Side-chain substitutions in a minibinder against a clostridial Rrf2 family protein

The target was an Rrf2 family protein from Clostridia, or possibly one domain of it: MKISTKGRYALEIVTDLAVHSDREHPESLKAVSLRRGLSEKYLERIVRELKTAGILNSSRGAKGGYWIEKSPESLTVKDTLRAVEGEMAPVECLTTVKECGIDCSKCPTRETWGVMWEIILQTMEDVTISDLVKRAMENAGSIKTEYGRMS

The starting design was a 64-residue minibinder: SEKKEKEKEFEEMVKEAYESLRALAEEIKNAPSLEELFDKMDEALELKEKYSKKLFKFAEEYLQ

A model of the two together, with the target as the first chain:
């Protein structure tokens, strides 16, 4: 099982907009498309879901575009993935009760796995978009202040 | 006893899975790029699937 393409792109889009936009300097989907190598039509679909979740917002007009409504310092990986993939459920039994013969309410595997998976869920809740932005800028080999966001 | 020995085996299997997931969680927390973040998350999902099957099979055999 893998993280979906939609989930991956949602994080790329949100991270990109955190660097290149704010409420006073909205970013165009065309600019995001060129930087990320994603089609504008595919971006429109993902951005619509992110807007519905309250993560992004937009304005119209010549100076219009998109920005992150939630602060990148409080917006998490988990929040972003949930917005486009739905709820990331706790661990559940891979088989039905009939197949294993164990009452699911008393299955030690289900409770134990739920605790173990919670470690990963909590970690995704601990990583913010701000963290990802900082890491991306350091890995790009240059430290840019808000240059790309201020124009 | 045999039941107590099986419970010990189950607990050891859970500990192994837990330690592996904790290691992956630390790698996710400190991933230097989105690509590495996703690779480690994919590993965690694969580990989830692997150990879910392994623990289920063990529990099925133990609880007969």
């Amino acid at each position: 099982m893998k993280i979906s393409t939609k989930g991956r792109y949602a994080l790329e889009i949100v991270t990109d907009l955190a660097v290149h936009s704010d409420r006073e300097h909205p970013e165009s989907l065309k600019a995001v498309s060129l930087r990320r190598g994603l089609s504008e039509k595919y971006l429109e679909r993902i951005v619509r879901e992110l807007k519905t979740a309250g993560i992004l917002n937009s304005s119209r007009g010549a100076k219009g575009g998109y920005w992150i409504e939630k602060s990148p310092e409080s917006l998490t990986v988990k929040d972003t993935l949930r917005a486009v993939e739905g709820e990331m459920a706790p661990v559940e039994c891979l088989t039905t009760v009939k197949e294993c013969g164990i009452d699911c309410s008393k299955c030690p595997t289900r409770e134990t796995w739920g605790v173990m998976w919670e470690i990963i869920l909590q970690t995704m809740e601990d990583v913010t978009i701000s963290d990802l932005v900082k890491r991306a800028m350091e890995n790009a080999g240059s430290i840019k202040t808000e240059y790309g966001r201020m124009s | 006893s045999e039941k107590k020995e099986k419970e010990k085996e189950f607990e050891e299997m859970v500990k192994e899975a837990y330690e592996s997931l904790r290691a992956l969680a630390e790698e996710i927390k400190n991933a230097p790029s989105l690509e590495e973040l996703f690779d480690k998350m994919d590993e965690a999902l694969e580990l989830k699937e692997k150990y879910s099957k392994k623990l289920f099979k063990f529990a099925e055999e133990y609880l007969q």

The binder's first helix lay along the target from Pro108 to Thr123, and the turn that followed made backbone hydrogen bonds to target Arg135 and Asn139. Its second helix met the target's N-terminal region, including Ile3, Arg8 and Leu11, and continued across target Trp117 and Trp113. All structures and binding outcomes described here were computed predictions, not experimental measurements. Each trial applied substitutions to the baseline, meaning the best design up to that point.

The first trial predicted that, were the binder to take on p.Phe10Tyr and p.Gln64Asn, binding would improve. The binder's ring at position 10, now bearing a hydroxyl, moved from target Pro108 to the more polar Thr109, while binder Tyr18 gained contact with target Thr112 and Val115. Position 64 made no consistent contact in either form, so Tyr10 was the likelier contributor, although it was not tested alone. Both substitutions entered the baseline.

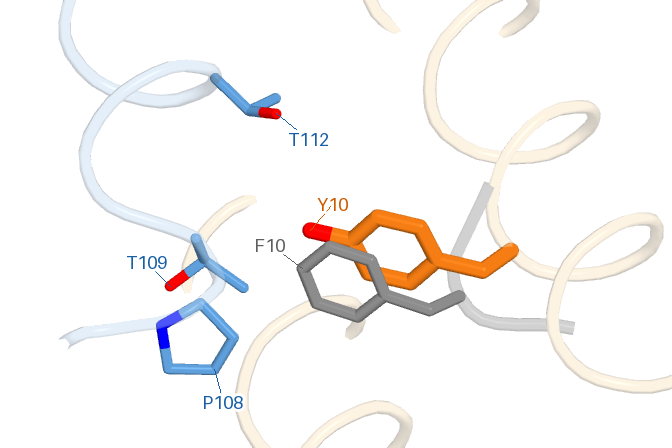
The p.Phe10Tyr site, with the old side chain in gray, the new one in orange and target Pro108, Thr109 and Thr112 in blue. Here and below, any dashes link polar atoms that lie close in one sampled model; a bond that most other predictions lack is treated as absent in the text.

In the second trial, p.Ala25Ile with p.Leu45Gln sharply lowered predicted binding. Binder Ala25 had rested against target Thr123, and binder Leu45 against target Met1, Lys2, Ile3, Trp117 and Ile120. The variant could not be placed reliably, so crowding at 25 and a polar amide in a largely hydrophobic patch remained conjectures. The baseline stood.

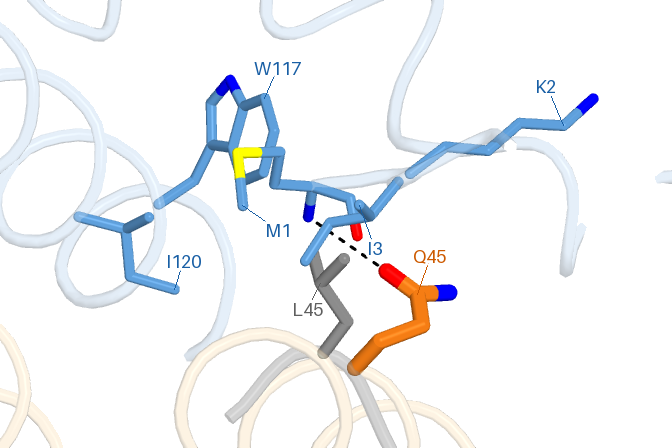
The p.Leu45Gln site with target Met1, Ile3, Trp117 and Ile120.

Calculations for the third trial indicated that p.Arg22Gln with p.Phe38Tyr disfavored complex formation. Binder Gln22 only grazed target Ile119, against which the longer arginine had lain, and binder Tyr18 lost that residue too. Binder Tyr38 retained target Arg8 and Leu11 and added a hydrogen bond to the Arg8 backbone. Poorer coverage of Ile119 or the cost of burying a hydroxyl may have outweighed this bond. Neither substitution was kept.

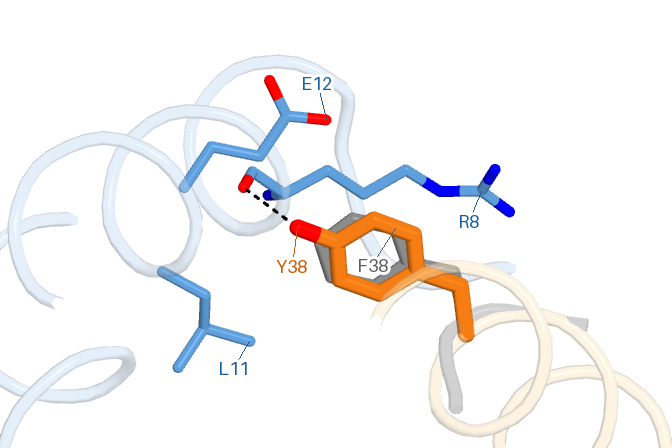
The p.Phe38Tyr site with target Arg8, Leu11 and Glu12.

In the fourth trial, the p.Leu21Glu and p.Ala25Leu variant's predicted affinity sank far below that of the baseline, which was retained. Binder Leu21 had covered target Met116, Ile119 and Ile120, a nonpolar surface ill suited to a carboxylate, and leucine at 25 may have crowded target Thr123. No dependable arrangement of the complex emerged to distinguish these explanations.

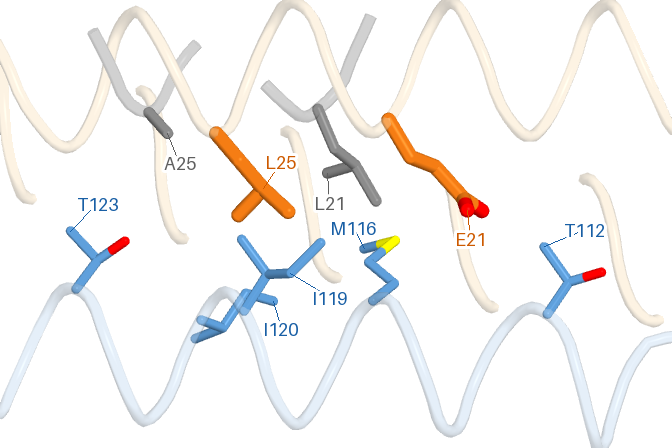
The p.Leu21Glu and p.Ala25Leu sites with target Met116, Ile119, Ile120 and Thr123.

With p.Ala25Ile and p.Leu45Glu, in the fifth trial, the binder's modelled hold was much weaker, and the pair was discarded. Binder Ile25 found room against target Ile119, Ile120 and Thr123, which argued against a simple clash. Binder Glu45 hydrogen-bonded to the backbone of target Met1 but gave up leucine's other partners, suggesting that lost hydrophobic contact was the greater cost.

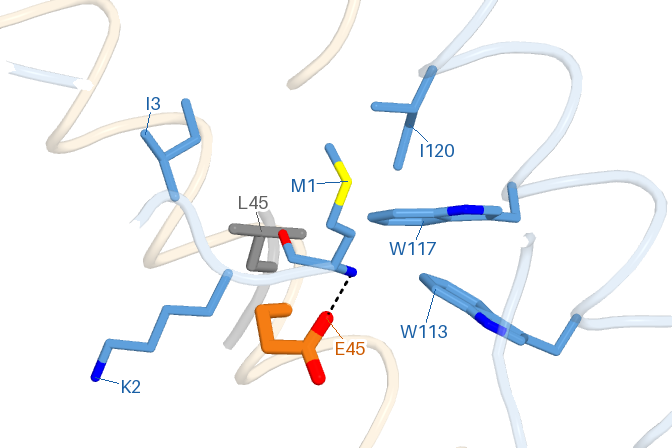
The p.Leu45Glu site with target Met1, Ile3, Trp117 and Ile120.

The sixth trial modelled p.Tyr10Phe with p.Lys29Met, which appeared to impair binding severely. Binder Met29 preserved the backbone hydrogen bond to target Arg135 but, being uncharged, lost lysine's salt bridge to target Asp126. Binder Phe10 stayed on target Thr109, while binder Tyr18 surrendered its gains from the first trial. Either substitution could have contributed, and neither was adopted.

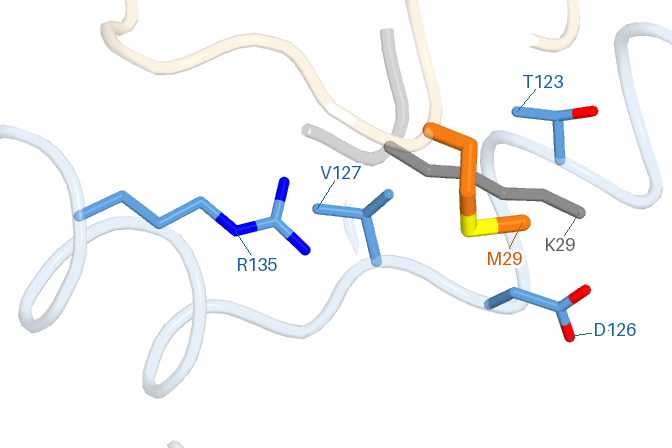
The p.Lys29Met site with target Thr123, Asp126 and Arg135.

Were the binder to acquire p.Tyr18Met and p.Phe56His, the seventh trial predicted, binding would improve. Binder Met18 kept target Thr112, Val115 and Met116 but released Ile119. Binder His56 kept target Cys100 and exchanged Ile102, Cys107 and Trp113 for Thr109, a plausible neighbour for a polar ring. These sparser contacts did not readily explain the gain. Both substitutions were carried forward.

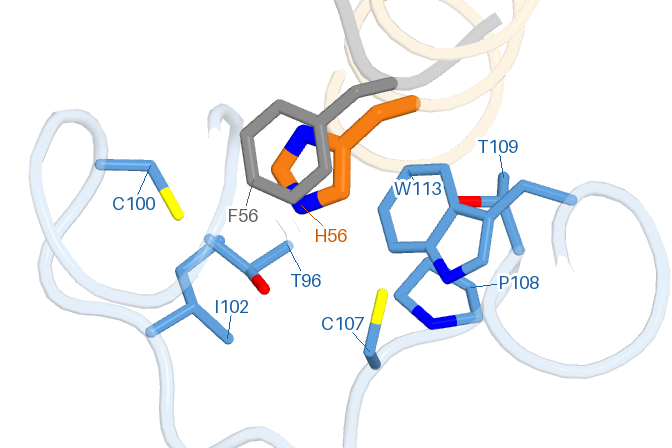
The p.Phe56His site with target Cys100, Ile102, Cys107, Thr109 and Trp113.

In the eighth trial, p.Leu34Ala with p.His56Tyr greatly reduced computed binding, leaving the baseline unchanged. Binder Leu34 had nestled among target Leu11, Glu12 and Leu132, whereas alanine scarcely reached Leu132 and probably left a gap. Binder Tyr56 shifted from target Cys100 and Thr109 to Ile102, and binder Ala31 lost its backbone bond to target Arg135.

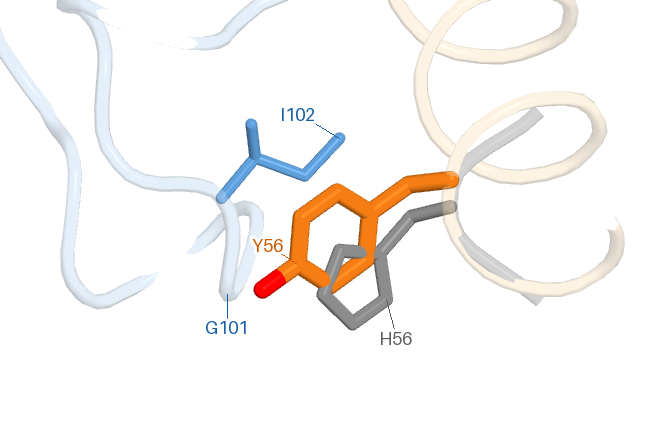
The p.His56Tyr site with target Gly101 and Ile102, the old binder superimposed on the new pose.

The ninth trial's calculations indicated that p.Ala31Thr with p.Glu46Lys strongly disfavored association. Binder Thr31 lacked alanine's backbone hydrogen bond to target Arg135, perhaps because a branched side chain altered the loop. Position 46 remained marginal, although its new positive charge may have been unwelcome near target Lys2. The pair was dropped.

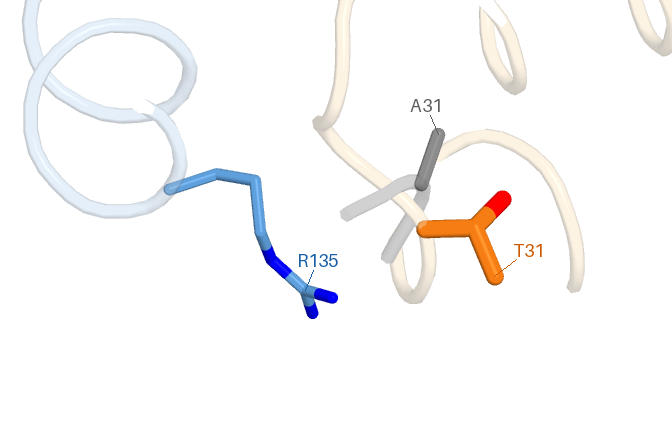
The p.Ala31Thr site with target Arg135.

In the tenth trial, the p.Leu21Trp and p.Lys48Arg variant's expected affinity fell far below the baseline's. Binder Trp21 and Arg48 hydrogen-bonded to the backbones of target Met116 and Pro90, respectively. However, position 21 lost target Ile119, position 48 lost target Met116 and Ile120, and binder Lys29 lost its salt bridge. The added bulk may have unsettled the helices, and the variant was set aside.

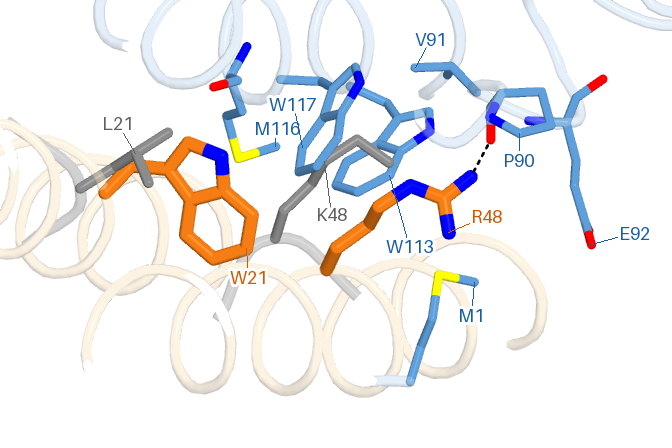
The p.Lys48Arg and p.Leu21Trp sites with target Pro90, Trp113, Met116 and Trp117.

With p.Ala17Leu and p.Met41Gln, in the eleventh trial, the predicted hold on the target was far weaker. Binder Leu17 reached target Trp113, but binder Gln41 kept only Ile3 from methionine's target partners Ile3, Val77 and Met124. The binder's neighbouring Asp42 also lost its bond to the target Ile3 backbone. An amide probably suited this nonpolar pocket poorly, and the baseline remained.

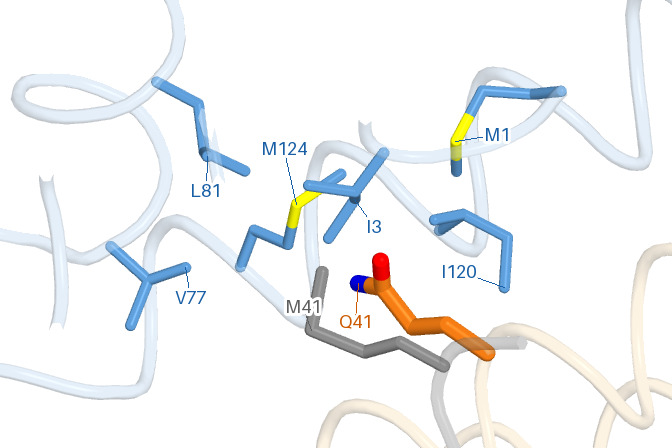
The p.Met41Gln site with target Ile3, Val77 and Met124.

The twelfth trial modelled p.Lys29Gln with p.Phe38Tyr, which appeared to weaken binding greatly and was not retained. Binder Gln29 replaced the salt bridge to target Asp126 with a hydrogen bond, while binder Tyr38 again bonded to the target Arg8 backbone. Charge thus seemed valuable at 29, although the tyrosine had also featured in an earlier loss.

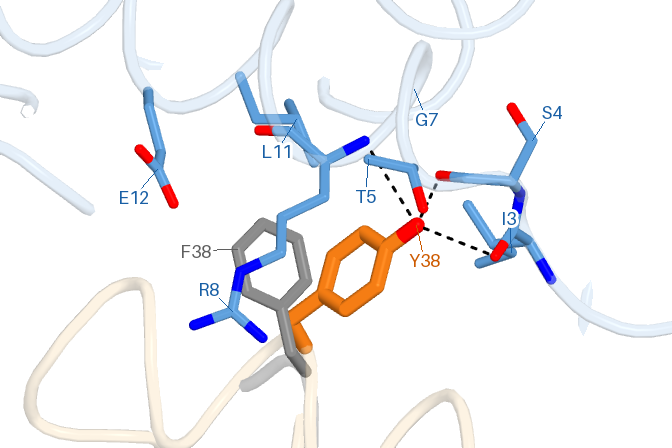
The p.Phe38Tyr site with target Ile3, Arg8 and Leu11.

Were the binder to carry p.Phe38Tyr, p.Leu45Met, p.Tyr51Trp and p.Ala59Asp, as in the thirteenth trial, the predicted result would be a large loss of binding. Binder Tyr38 repeated its hydrogen bond, and binder Met45 gained target Trp117 but lost Lys2 and Ile3. Binder Trp51 and Asp59 only skimmed the surface, where their predecessors had rested on target Met116 and Pro108. No single cause could be separated, and none of these substitutions was kept.

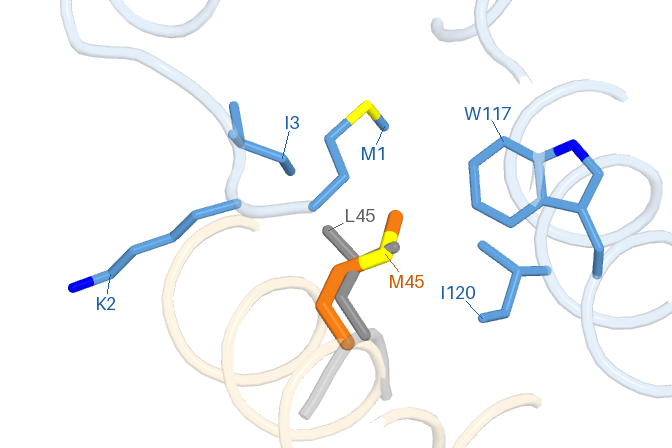
The p.Leu45Met site with target Met1, Lys2, Ile3, Trp117 and Ile120.

In the fourteenth trial, p.Asp42Tyr, p.Ala44Met, p.Lys53Tyr and p.Ala59Pro steeply lowered modelled binding and were rejected. Binder Tyr42 forfeited aspartate's salt bridge to target Arg8 and hydrogen bond to the target Ile3 backbone, plausibly a major cost. Binder positions 53 and 59 also disengaged from target Thr95 and Pro108. Contact between binder Met44 and target Ile120 and Thr123 evidently did not compensate.

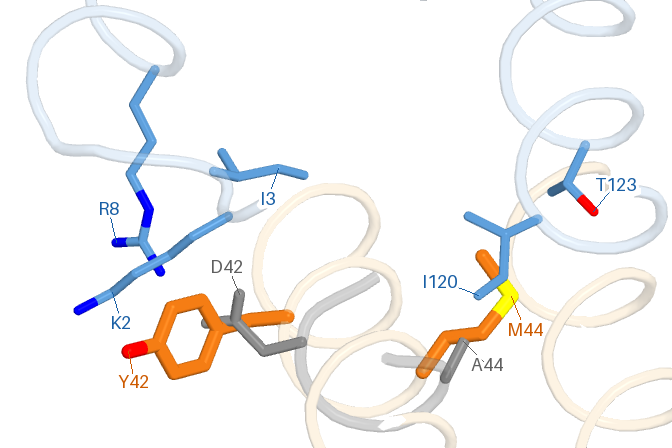
The p.Asp42Tyr and p.Ala44Met sites with target Ile3, Arg8, Ile120 and Thr123.

Calculations for the fifteenth trial indicated that p.Lys29Ser with p.Glu49Arg heavily disfavored the complex, so the baseline stood. The binder's short Ser29 kept its backbone bond to target Arg135 but lost Thr123 and Asp126, again suggesting a role for the salt bridge. Binder Arg49 lost glutamate's hydrogen bond to the target Met1 backbone, although binder Glu46 gained one there.

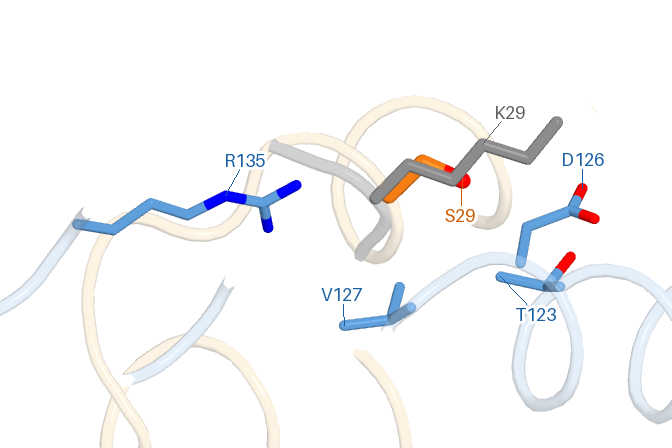
The p.Lys29Ser site with target Thr123, Asp126 and Arg135.

In the sixteenth trial, the p.Leu37Met, p.Phe38Leu, p.Met41Leu and p.Lys48Phe variant's predicted affinity rose above the baseline's. Binder Phe48 retained target Met116, Trp117 and Ile120 and added Pro90 and Trp113, a hydrophobic setting that probably suited a ring better than a charged amine. Binder Met37 settled against target Val77, which binder Leu41 released while keeping target Ile3 and Met124. Binder Leu38 left target Leu11 but stayed on Arg8, which gained a salt bridge from binder Asp39. The substitutions shared the credit and together formed the new baseline.

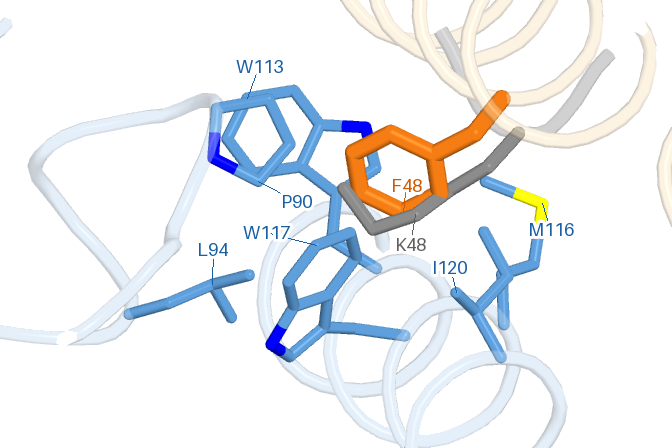
The p.Lys48Phe site with target Pro90, Trp113, Met116, Trp117 and Ile120.

With p.Tyr10Phe, p.Leu41Glu, p.Glu46Leu and p.Ala59Pro, in the seventeenth trial, the computed hold was weaker. Binder Phe10 lost tyrosine's hydrogen bond to the target Pro108 backbone, and binder Leu46 lost a salt bridge to target Lys2. Binder Glu41 bonded to target Thr123 but placed a charge against Ile3 and Met124. These costs probably exceeded any benefit from binder Pro59 meeting target Pro108 and Thr109, and the set was discarded.

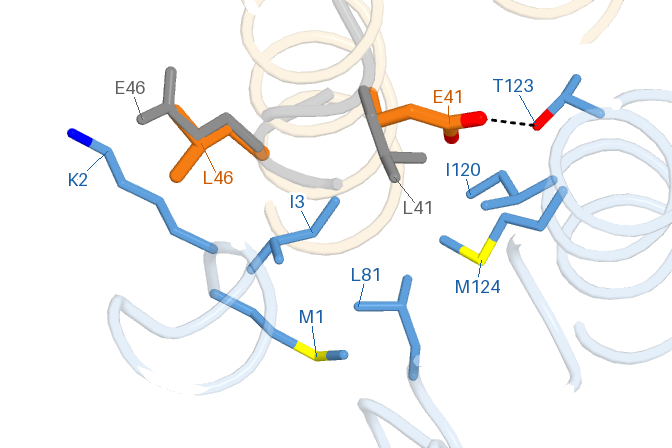
The p.Leu41Glu and p.Glu46Leu sites with target Lys2, Ile3, Thr123 and Met124.

The eighteenth trial modelled p.Leu45Ala with p.Leu55Phe, which appeared to impair binding. Binder Ala45 still touched target Met1 and Lys2 but no longer reached Ile3, Trp117 or Ile120. Binder Phe55 extended from target Met116 onto Thr109, Thr112 and Trp113, apparently without offsetting the vacated patch. Neither was carried forward.

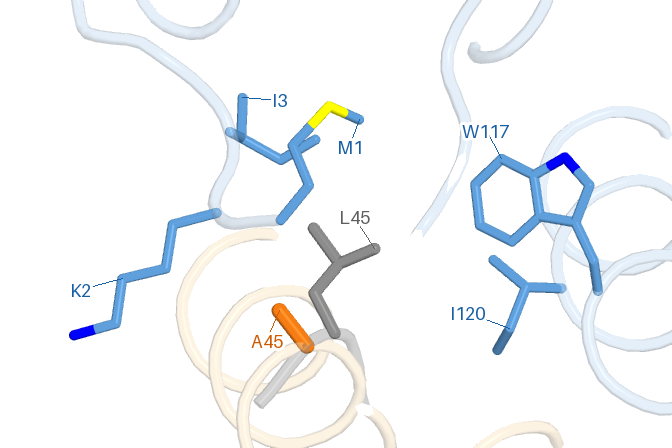
The p.Leu45Ala site with target Met1, Lys2, Ile3, Trp117 and Ile120.

The best design came from the sixteenth trial and was predicted to bind far better than the starting one. It carried p.Phe10Tyr, p.Tyr18Met, p.Leu37Met, p.Phe38Leu, p.Met41Leu, p.Lys48Phe, p.Phe56His and p.Gln64Asn, and its interface was modelled with confidence.

Its sequence was: SEKKEKEKEYEEMVKEAMESLRALAEEIKNAPSLEEMLDKLDEALELFEKYSKKLHKFAEEYLN

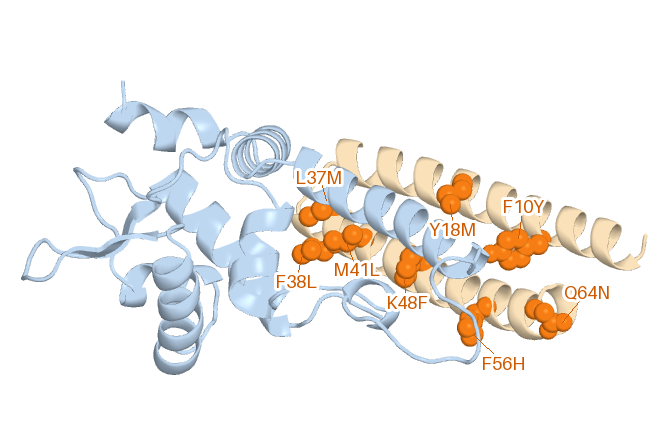
The whole final complex, with the target in pale blue, the binder in pale orange and side chains differing from the start as orange spheres.

Because substitutions were always combined, the preferences of individual positions remained inferences. The predictions favored a hydrophobic centre, with binder Leu21 on target Met116, Ile119 and Ile120, binder Leu41 and Leu45 around target Ile3, and an aromatic residue at binder position 48 beside target Trp113 and Trp117. The binder's Leu34, Met37 and Leu38 extended this nonpolar face. Around it, the predictions favored complementary charges: binder Lys29 opposite target Asp126, binder Asp39 and Asp42 opposite target Arg8, and binder Glu46 opposite target Lys2. They also favored tyrosine at binder position 10 and alanine at 25 and 31.

On the binder, the predictions argued against polar or charged residues at 21, 41 and 45, extra bulk at 21, shortening Leu34 or Leu45, tyrosine at 38, and removing the charge at 29 or 42. New hydrogen bonds repeatedly failed to rescue predicted binding when hydrophobic contact or an existing salt bridge had been given up.